The target is a Fur family zinc uptake regulator from Actinomycetes, a protein that represses zinc import genes when the metal is plentiful. The site considered here spans a helical surface and a neighbouring stretch of loop and strand.

Target sequence: MAARMTRQRTAVVEALDELADFRSAQQLHETLRARGESVGLATVYRALQALAEASEVDVLRAEDGESLYRRCARREHHHHLVCRACGRTVEIDGPTVEAWASKVAAAQGFDDIEHTVELWGTCADCRASSAR

The starting design is a 70-residue minibinder with two helices: SEELEAQIRIFRRLLRRKQRAMQEIDRLIDATDDEEDEEALEREFDEAMEEMEAIRKIRRRLKRRLRRQQ

Predicted starting complex, target first:
């Protein structure tokens, strides 16, 4: 019933709160299992879908179609720089991007806009590994 | 190289097909009231997700090779 999904949802949220980076369902499942949780991958996936539908997690779609999840930031409209090799994520504080988006929307007659900005690159650790 | 780019596109297409199959399994899980049947479907879902991850790893390797050739 709903109580089982609520407990499983809570476990997923707690794991996400402890991880700063965006994670796939597989990565979260591996983390939970390493901590001794006996949760199935389907269960993690379905909990993440429910959390995304409830707007409790941020969702990014990687270029290969994989969905990555993170706990919704309490700060409004922060955006992310993501390593395509390892998933390392850095929060971008971009008031210039916010101002630009608002200006463009106003010029085109749009109101109440939403936007996301994701930058994909390779972090220093991954670049150092490639240079070896 | 055009060969690597073509392979990367083929695997993306395969991932989309697998994603749709996985979503079908997820819908069947939602429709099932029998706990034993639900557990069987959850195992099928887990297997499908593992297959998709294997394909993603191959695709990421191909993309790294393409970048190094450029």
């Amino acid at each position: 019933m709903a109580a089982r999904m609520t407990r499983q949802r809570t476990a997923v949220v707690e794991a996400l709160d402890e991880l700063a980076d965006f994670r796939s369902a597989q990565q979260l499942h591996e983390t939970l299992r390493a901590r001794g949780e006996s949760v199935g991958l389907a269960t993690v996936y379905r909990a993440l879908q429910a959390l995304a539908e409830a707007s409790e997690v941020d969702v990014l779609r990687a270029e290969d179609g994989e969905s990555l999840y993170r706990r919704c930031a309490r700060r409004e409209h922060h955006h992310h720089l993501v390593c395509r090799a390892c998933g390392r994520t850095v929060e971008i504080d971009g008031p210039t991007v916010e101002a630009w988006a608002s200006k463009v929307a106003a010029a085109q007659g749009f109101d109440d806009i939403e936007h996301t900005v994701e930058l994909w690159g390779t972090c220093a650790d991954c670049r150092a590994s490639s240079a070896r | 190289s055009e060969e690597l780019e073509a392979q990367i596109r083929i695997f993306r297409r395969l991932l989309r097909r697998k994603q749709r199959a996985m979503q079908e399994i997820d819908r069947l899980i939602d429709a099932t009231d029998d706990e034993e049947d639900e557990e069987a479907l959850e195992r099928e879902f887990d297997e499908a997700m593992e297959e998709m991850e294997a394909i993603r790893k191959i695709r990421r390797r191909l993309k790294r090779r393409l970048r190094r050739q450029q």

On the target, the helices present Q26, E30, L41, A42, Y45, R46 and Q49. Its E63 and D64 lie in a loop leading into the strand residues G65 and E66, and its R84 sits in another loop.

Every gain, loss or lack of effect described here is estimated by computation, as is every structure, and none is measured. Each candidate is made from the baseline, the best design so far, and compared with it. Below, residues belong to the binder unless marked as the target's.

The first candidate combines D26->V and I29->L on helix 1, and predicted affinity rises. The starting design cannot be placed reliably on the target, whereas V26 now rests against target Y45 and R46, with L29 just reaching target A42 and R46. Valine plausibly suits an aromatic ring and the hydrocarbon stem of an arginine better than aspartate, which is costly to remove from water. The two mutations share the credit, and both enter the baseline.

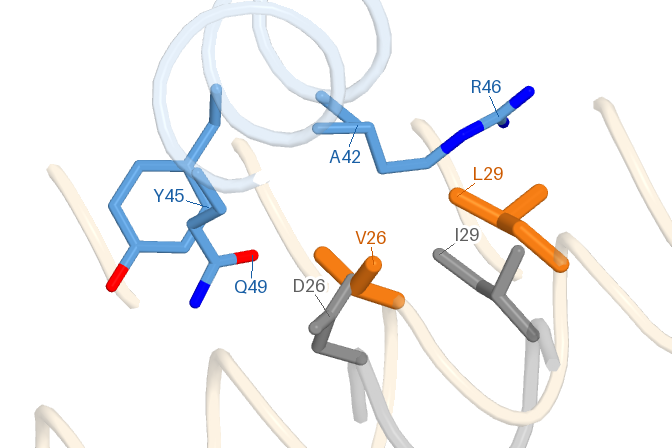
D26->V and I29->L beside target A42, Y45, R46 and Q49, with old side chains gray, new ones orange and target residues blue. Dashes in these pictures mark polar contacts in a single prediction; the text goes by what most predictions agree on, which may be fewer bonds.

With K63->R and R67->Q on helix 2, predicted affinity holds about level. K63 lies against target E63 and hydrogen bonds to its backbone, while R63 only grazes it. Q67 removes a positive charge near target R84 but finds no lasting partner. A lost contact and a relieved repulsion may cancel, and the baseline stays.

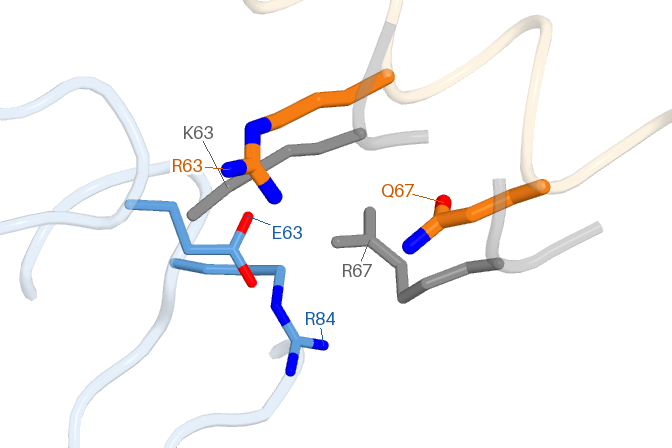
K63->R and R67->Q with target E63 and R84.

Together, L15->H, V26->E, R59->G and K63->A are predicted to destabilize the complex. In the baseline, L15 brushes target D64, V26 covers target Y45 and R46, and R59 and K63 both hydrogen bond to the backbone of target E63. The candidate has no dependable placement at all. Returning an acid to position 26, removing those donors or putting a flexible glycine in helix 2 could each contribute. None is kept.

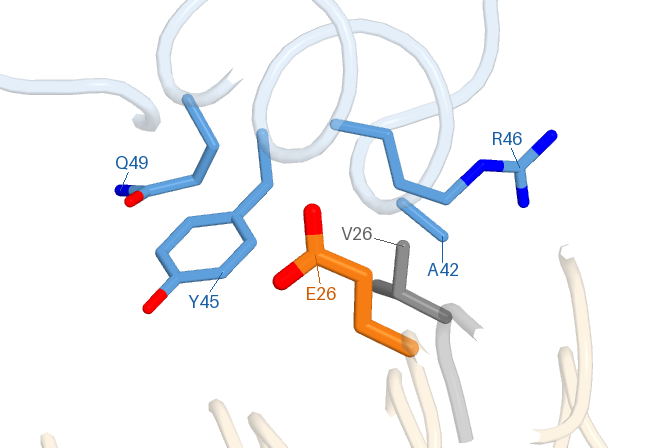
V26->E among target A42, Y45, R46 and Q49.

Pairing M49->E with R67->Y on helix 2 leaves predicted stability much the same. E49 keeps methionine's contact with target L41 and adds target Q26, while position 67 leaves target R84 to lean on target R127. The binder also shifts, separating V26 from target Y45, breaking the R59 hydrogen bond and easing a repulsion between E53 and target E66. These trades appear to balance, so the baseline is unchanged.

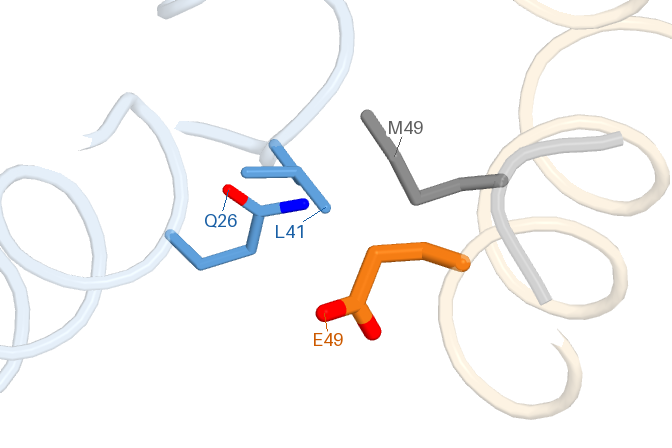
M49->E next to target Q26 and L41.

D33->E, in the loop between the binder's helices, is predicted to be neutral. Neither acid holds a contact with the target, so the extra methylene presumably has little to act on. Elsewhere K63 loses its packing against target E63 at no evident cost. The mutation is not retained.

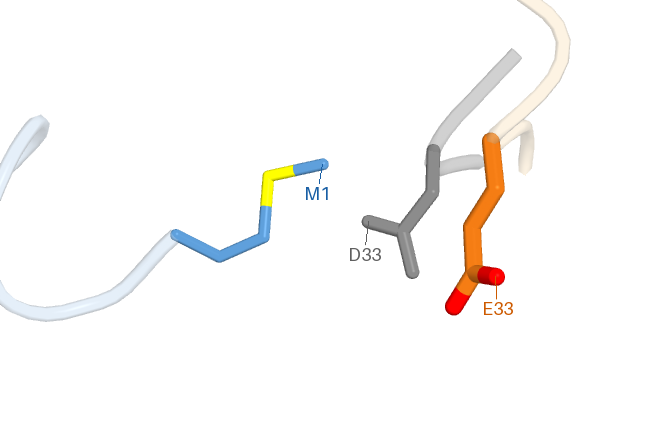
D33->E shown with target M1.

M22->L on helix 1 is predicted to stabilize the complex. Both side chains sit against target Y45, and a hydrogen bond appears between R59 and the backbone of target D64. Leucine has fewer rotatable bonds than methionine and may lose less freedom on meeting the ring, though the local contacts alone do not explain the gain. L22 joins the baseline.

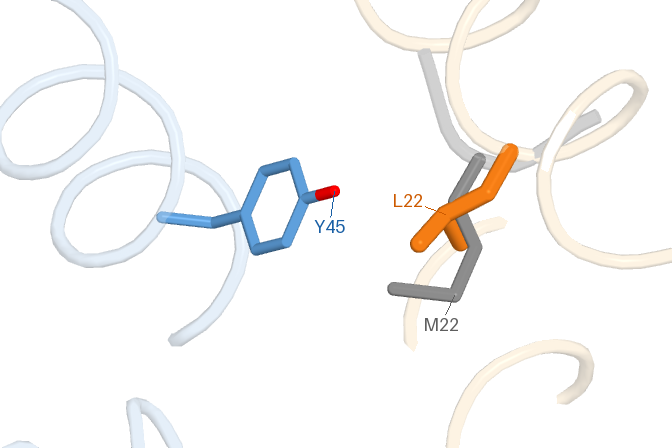
M22->L beside target Y45.

The next candidate carries V26->T and R67->W, with little change in predicted affinity. Threonine is branched like valine and keeps the contacts with target Y45 and R46, suggesting that shape matters here. W67 has no stable partner, giving up both a salt bridge to target E63 and an unfavorable approach to target R84. R12 picks up target E63 and L15 settles against target D64, while R56, R59 and R60 lose contacts with that aspartate. The baseline stands.

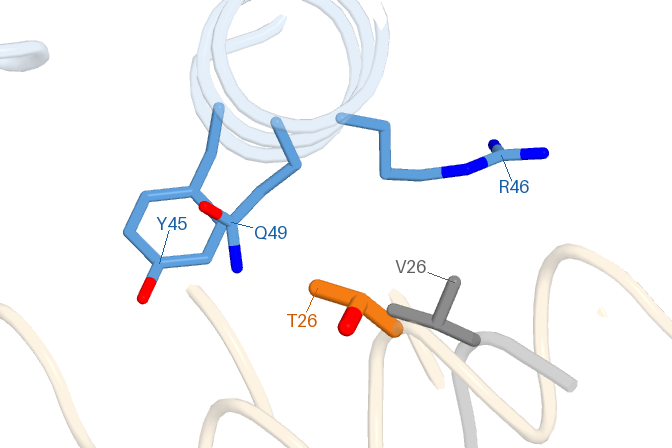
V26->T with target Y45, R46 and Q49.

With R56->H on helix 2, predicted affinity falls sharply. Arginine lies across target D64 and E66 and forms a salt bridge with the latter, whereas the histidine candidate cannot be docked with confidence. Being shorter and mostly uncharged at neutral pH, histidine probably offers neither the reach nor the charge this acidic patch favors. R56 stays.

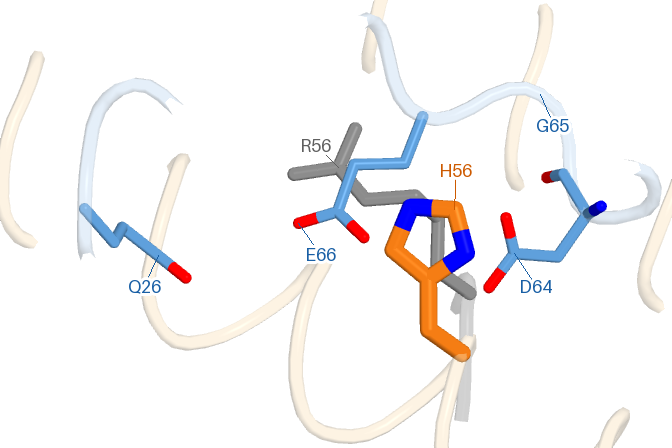
R56->H near target Q26, D64, G65 and E66.

Predicted affinity rises with R12->M on helix 1. In the baseline R12 has no persistent contact, but methionine nestles against target D64. R56 gains a salt bridge to that same residue as R59 and R60 lose their bonds to it, and K63 loses its packing with target E63. Even an acidic loop has carbon surface to cover, which may explain the benefit of a nonpolar side chain. M12 is carried forward.

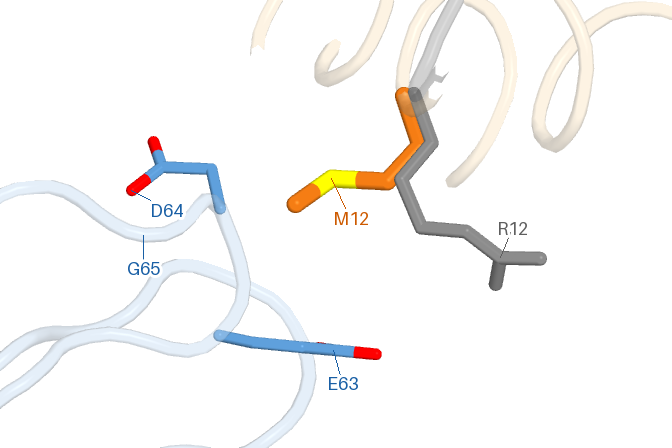
R12->M with target E63, D64 and G65, the old binder laid onto the new pose.

E42->N on helix 2 makes no appreciable difference to predicted stability. Glutamate skims target R4, A42 and T43, and asparagine skims only the alanine. A salt bridge from E38 to target R4 also disappears, suggesting that this edge of the interface contributes little. The baseline keeps E42.

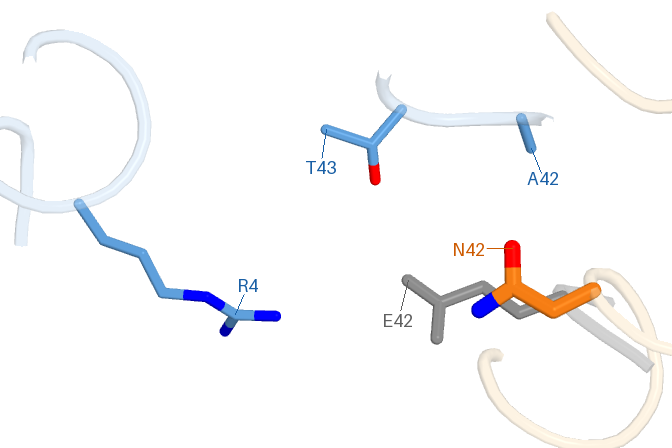
E42->N beside target R4, A42 and T43.

The combination of V26->A, D46->E, R59->E and R67->A is predicted to destabilize the complex strongly. A26 still meets target Y45 but no longer reaches target R46, and L22 loses its contact with the tyrosine. E59 sets a negative charge beside target D64, and A67 gives up a faint contact with target A85. New contacts from E46 to target L41 and from E42 to target A42 do not compensate. Thinner packing and charge repulsion are likely causes, though they cannot be separated, and the candidate is dropped.

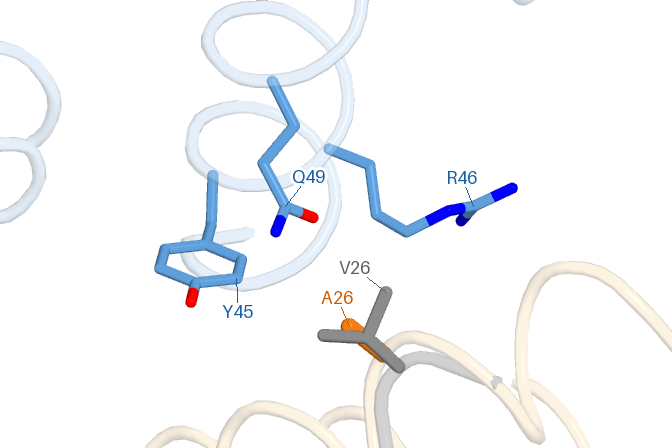
V26->A facing target Y45, R46 and Q49.

The combination of E42->N, A48->V, E53->K and R59->F, all on helix 2, is predicted to stabilize the complex. E53 sits near the like charge of target E66, whereas K53 lies along target Q26 and forms a salt bridge with target E30. F59 spreads over target E63 and D64, where arginine only brushes the latter. N42 remains marginal, and position 48 has no lasting contact before or after.

Around them, R60 gains a salt bridge to target D64, and K63 and R67 engage target E63. In exchange, L22 leaves target Y45, and E38 and R56 lose salt bridges to target R4 and D64, respectively. The charge reversal and the aromatic ring are the likeliest contributors, but this candidate isolates neither. All four mutations pass into the baseline.

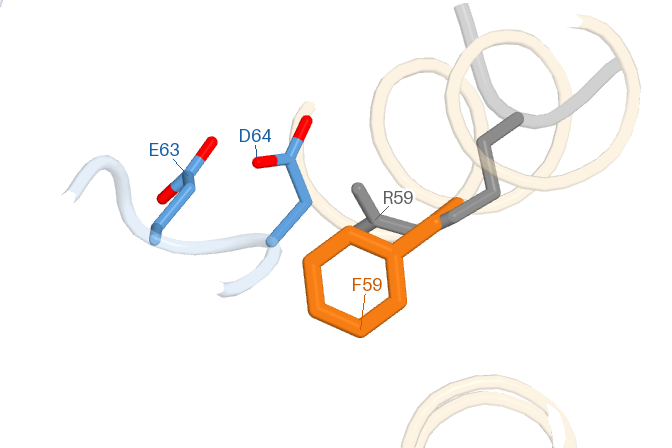
R59->F alongside target E63 and D64.

After M49->L, predicted affinity falls steeply. Leucine still contacts target Q26 and L41, but the backbone hydrogen bond between position 49 and target Q26 is gone, as is the bond from Q23 to target Y45. Unbranched glutamate is tolerated here in an earlier candidate, albeit with another mutation and a shifted pose, so leucine's branching may be what disturbs the fit. M49 is retained.

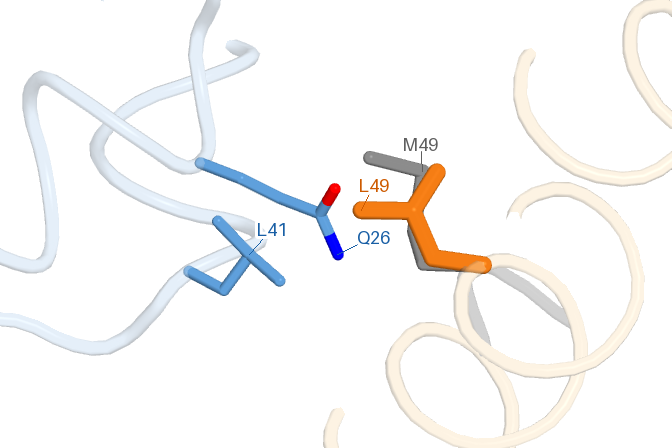
M49->L with target Q26 and L41.

D30->N on helix 1 leaves predicted affinity essentially where it is. The salt bridge to target R46 becomes a hydrogen bond, so a similarly sized polar partner seems sufficient, even without a charge. The baseline continues with D30.

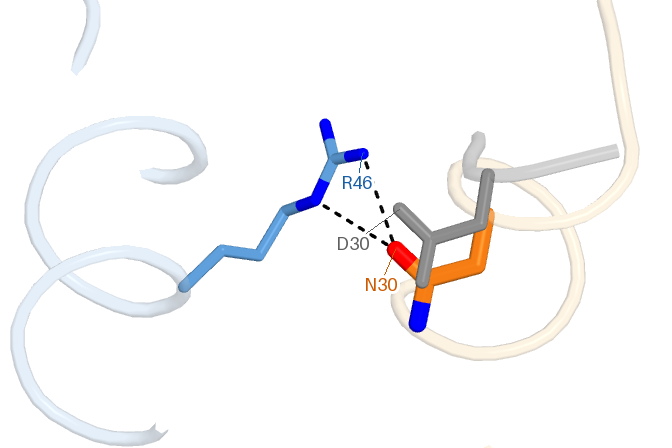
D30->N next to target R46.

F59->N is predicted to destabilize the complex markedly. The ring covers target E63 and D64, while asparagine hardly reaches the aspartate. K63 gains a hydrogen bond to the backbone of target E63, but those from Q23 to target Y45 and from M49 to target Q26 are lost. A broad side chain here may help seat the whole binder, and F59 remains.

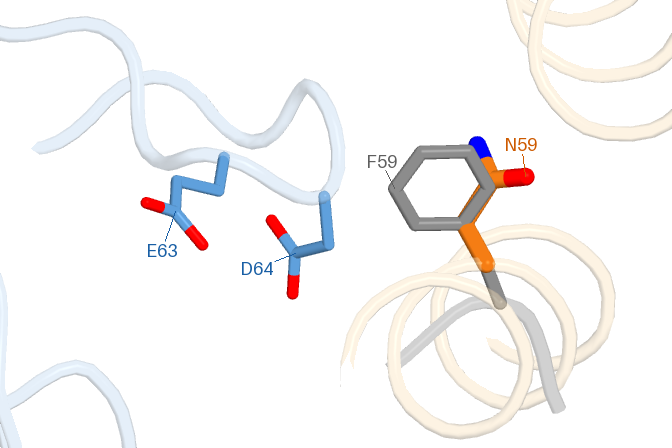
F59->N beside target E63 and D64.

With M12->R, L29->N, D30->Y and N42->M together, predicted affinity falls a long way. Position 12 trades its packing against target D64 for a glancing contact with target E63. At target R46, N29 replaces leucine's packing with a hydrogen bond, and Y30 replaces a salt bridge with packing. Position 42 merely moves its light touch from target A42 to target T43. The hydrogen bonds from Q23 to target Y45 and from M49 to target Q26 vanish again. Undoing the favorable M12 probably accounts for part of the loss, and the baseline is kept.

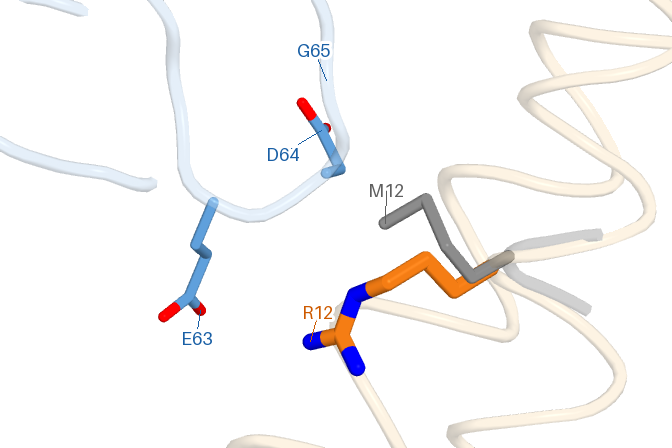
M12->R near target E63, D64 and G65.

R56->M is predicted to destabilize the complex severely. Methionine preserves the packing against target D64 and E66 but cannot form the salt bridge. R60 pairs with target E66 instead, Q19 moves its hydrogen bond from target Y45 to the backbone of target G65, and M49 loses its backbone bond to target Q26. Taken with the histidine result, this suggests that position 56 needs positive charge as well as length. The mutation is discarded.

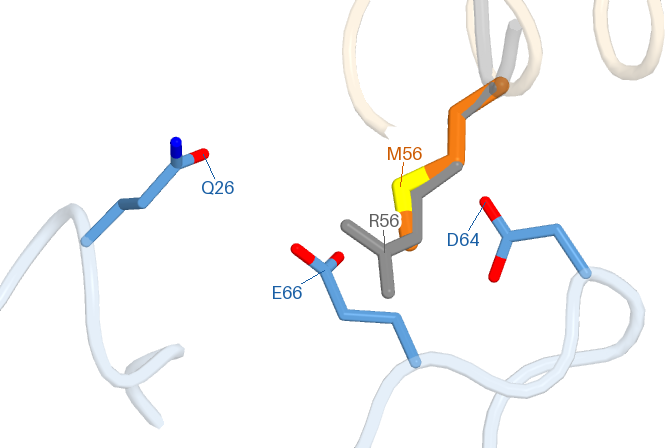
R56->M with target Q26, D64 and E66.

The best design overall carries R12->M, M22->L, D26->V, I29->L, E42->N, A48->V, E53->K and R59->F. Its interface is modelled with confidence, and its predicted affinity is far above that of the start.

Final sequence: SEELEAQIRIFMRLLRRKQRALQEIVRLLDATDDEEDEEALNREFDEVMEEMKAIRKIFRRLKRRLRRQQ

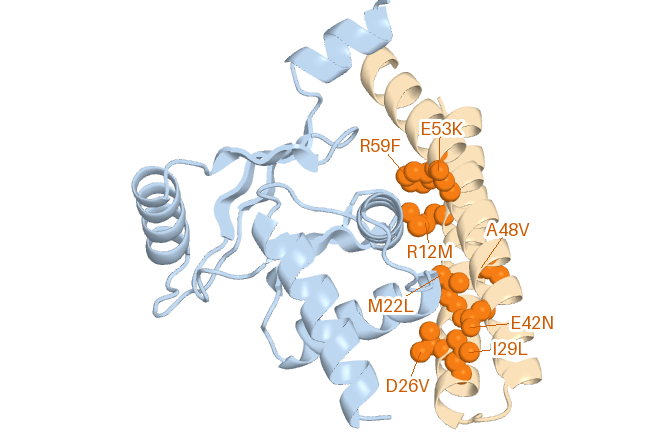
The whole final complex, with the target pale blue, the binder pale orange and side chains that differ from the start as orange spheres.

Against the target's helices, the predictions favor compact packing bordered by polar bonds. Position 26 suits a small branched side chain, valine or threonine, on target Y45 and R46. L29 and an aspartate or asparagine at 30 attend the same arginine, Q19 and Q23 hydrogen bond to the tyrosine, and F45 covers target L41, A42 and Y45. Leucine is preferred to methionine at 22, although its direct contact does not persist, while the reverse holds at 49. K53 complements target E30.

At the target's acidic loop and strand, the predictions favor arginine at 56, a broad ring at 59 and methionine at 12, supported by R60 and K63. Positions 33, 42 and 67 appear more forgiving. The changes to avoid are removing the charge at 56, placing a small polar residue at 59 and putting leucine at 49. Acids at 26 or 59 and alanine at 26 also look unfavorable, though that evidence comes only from combined mutations.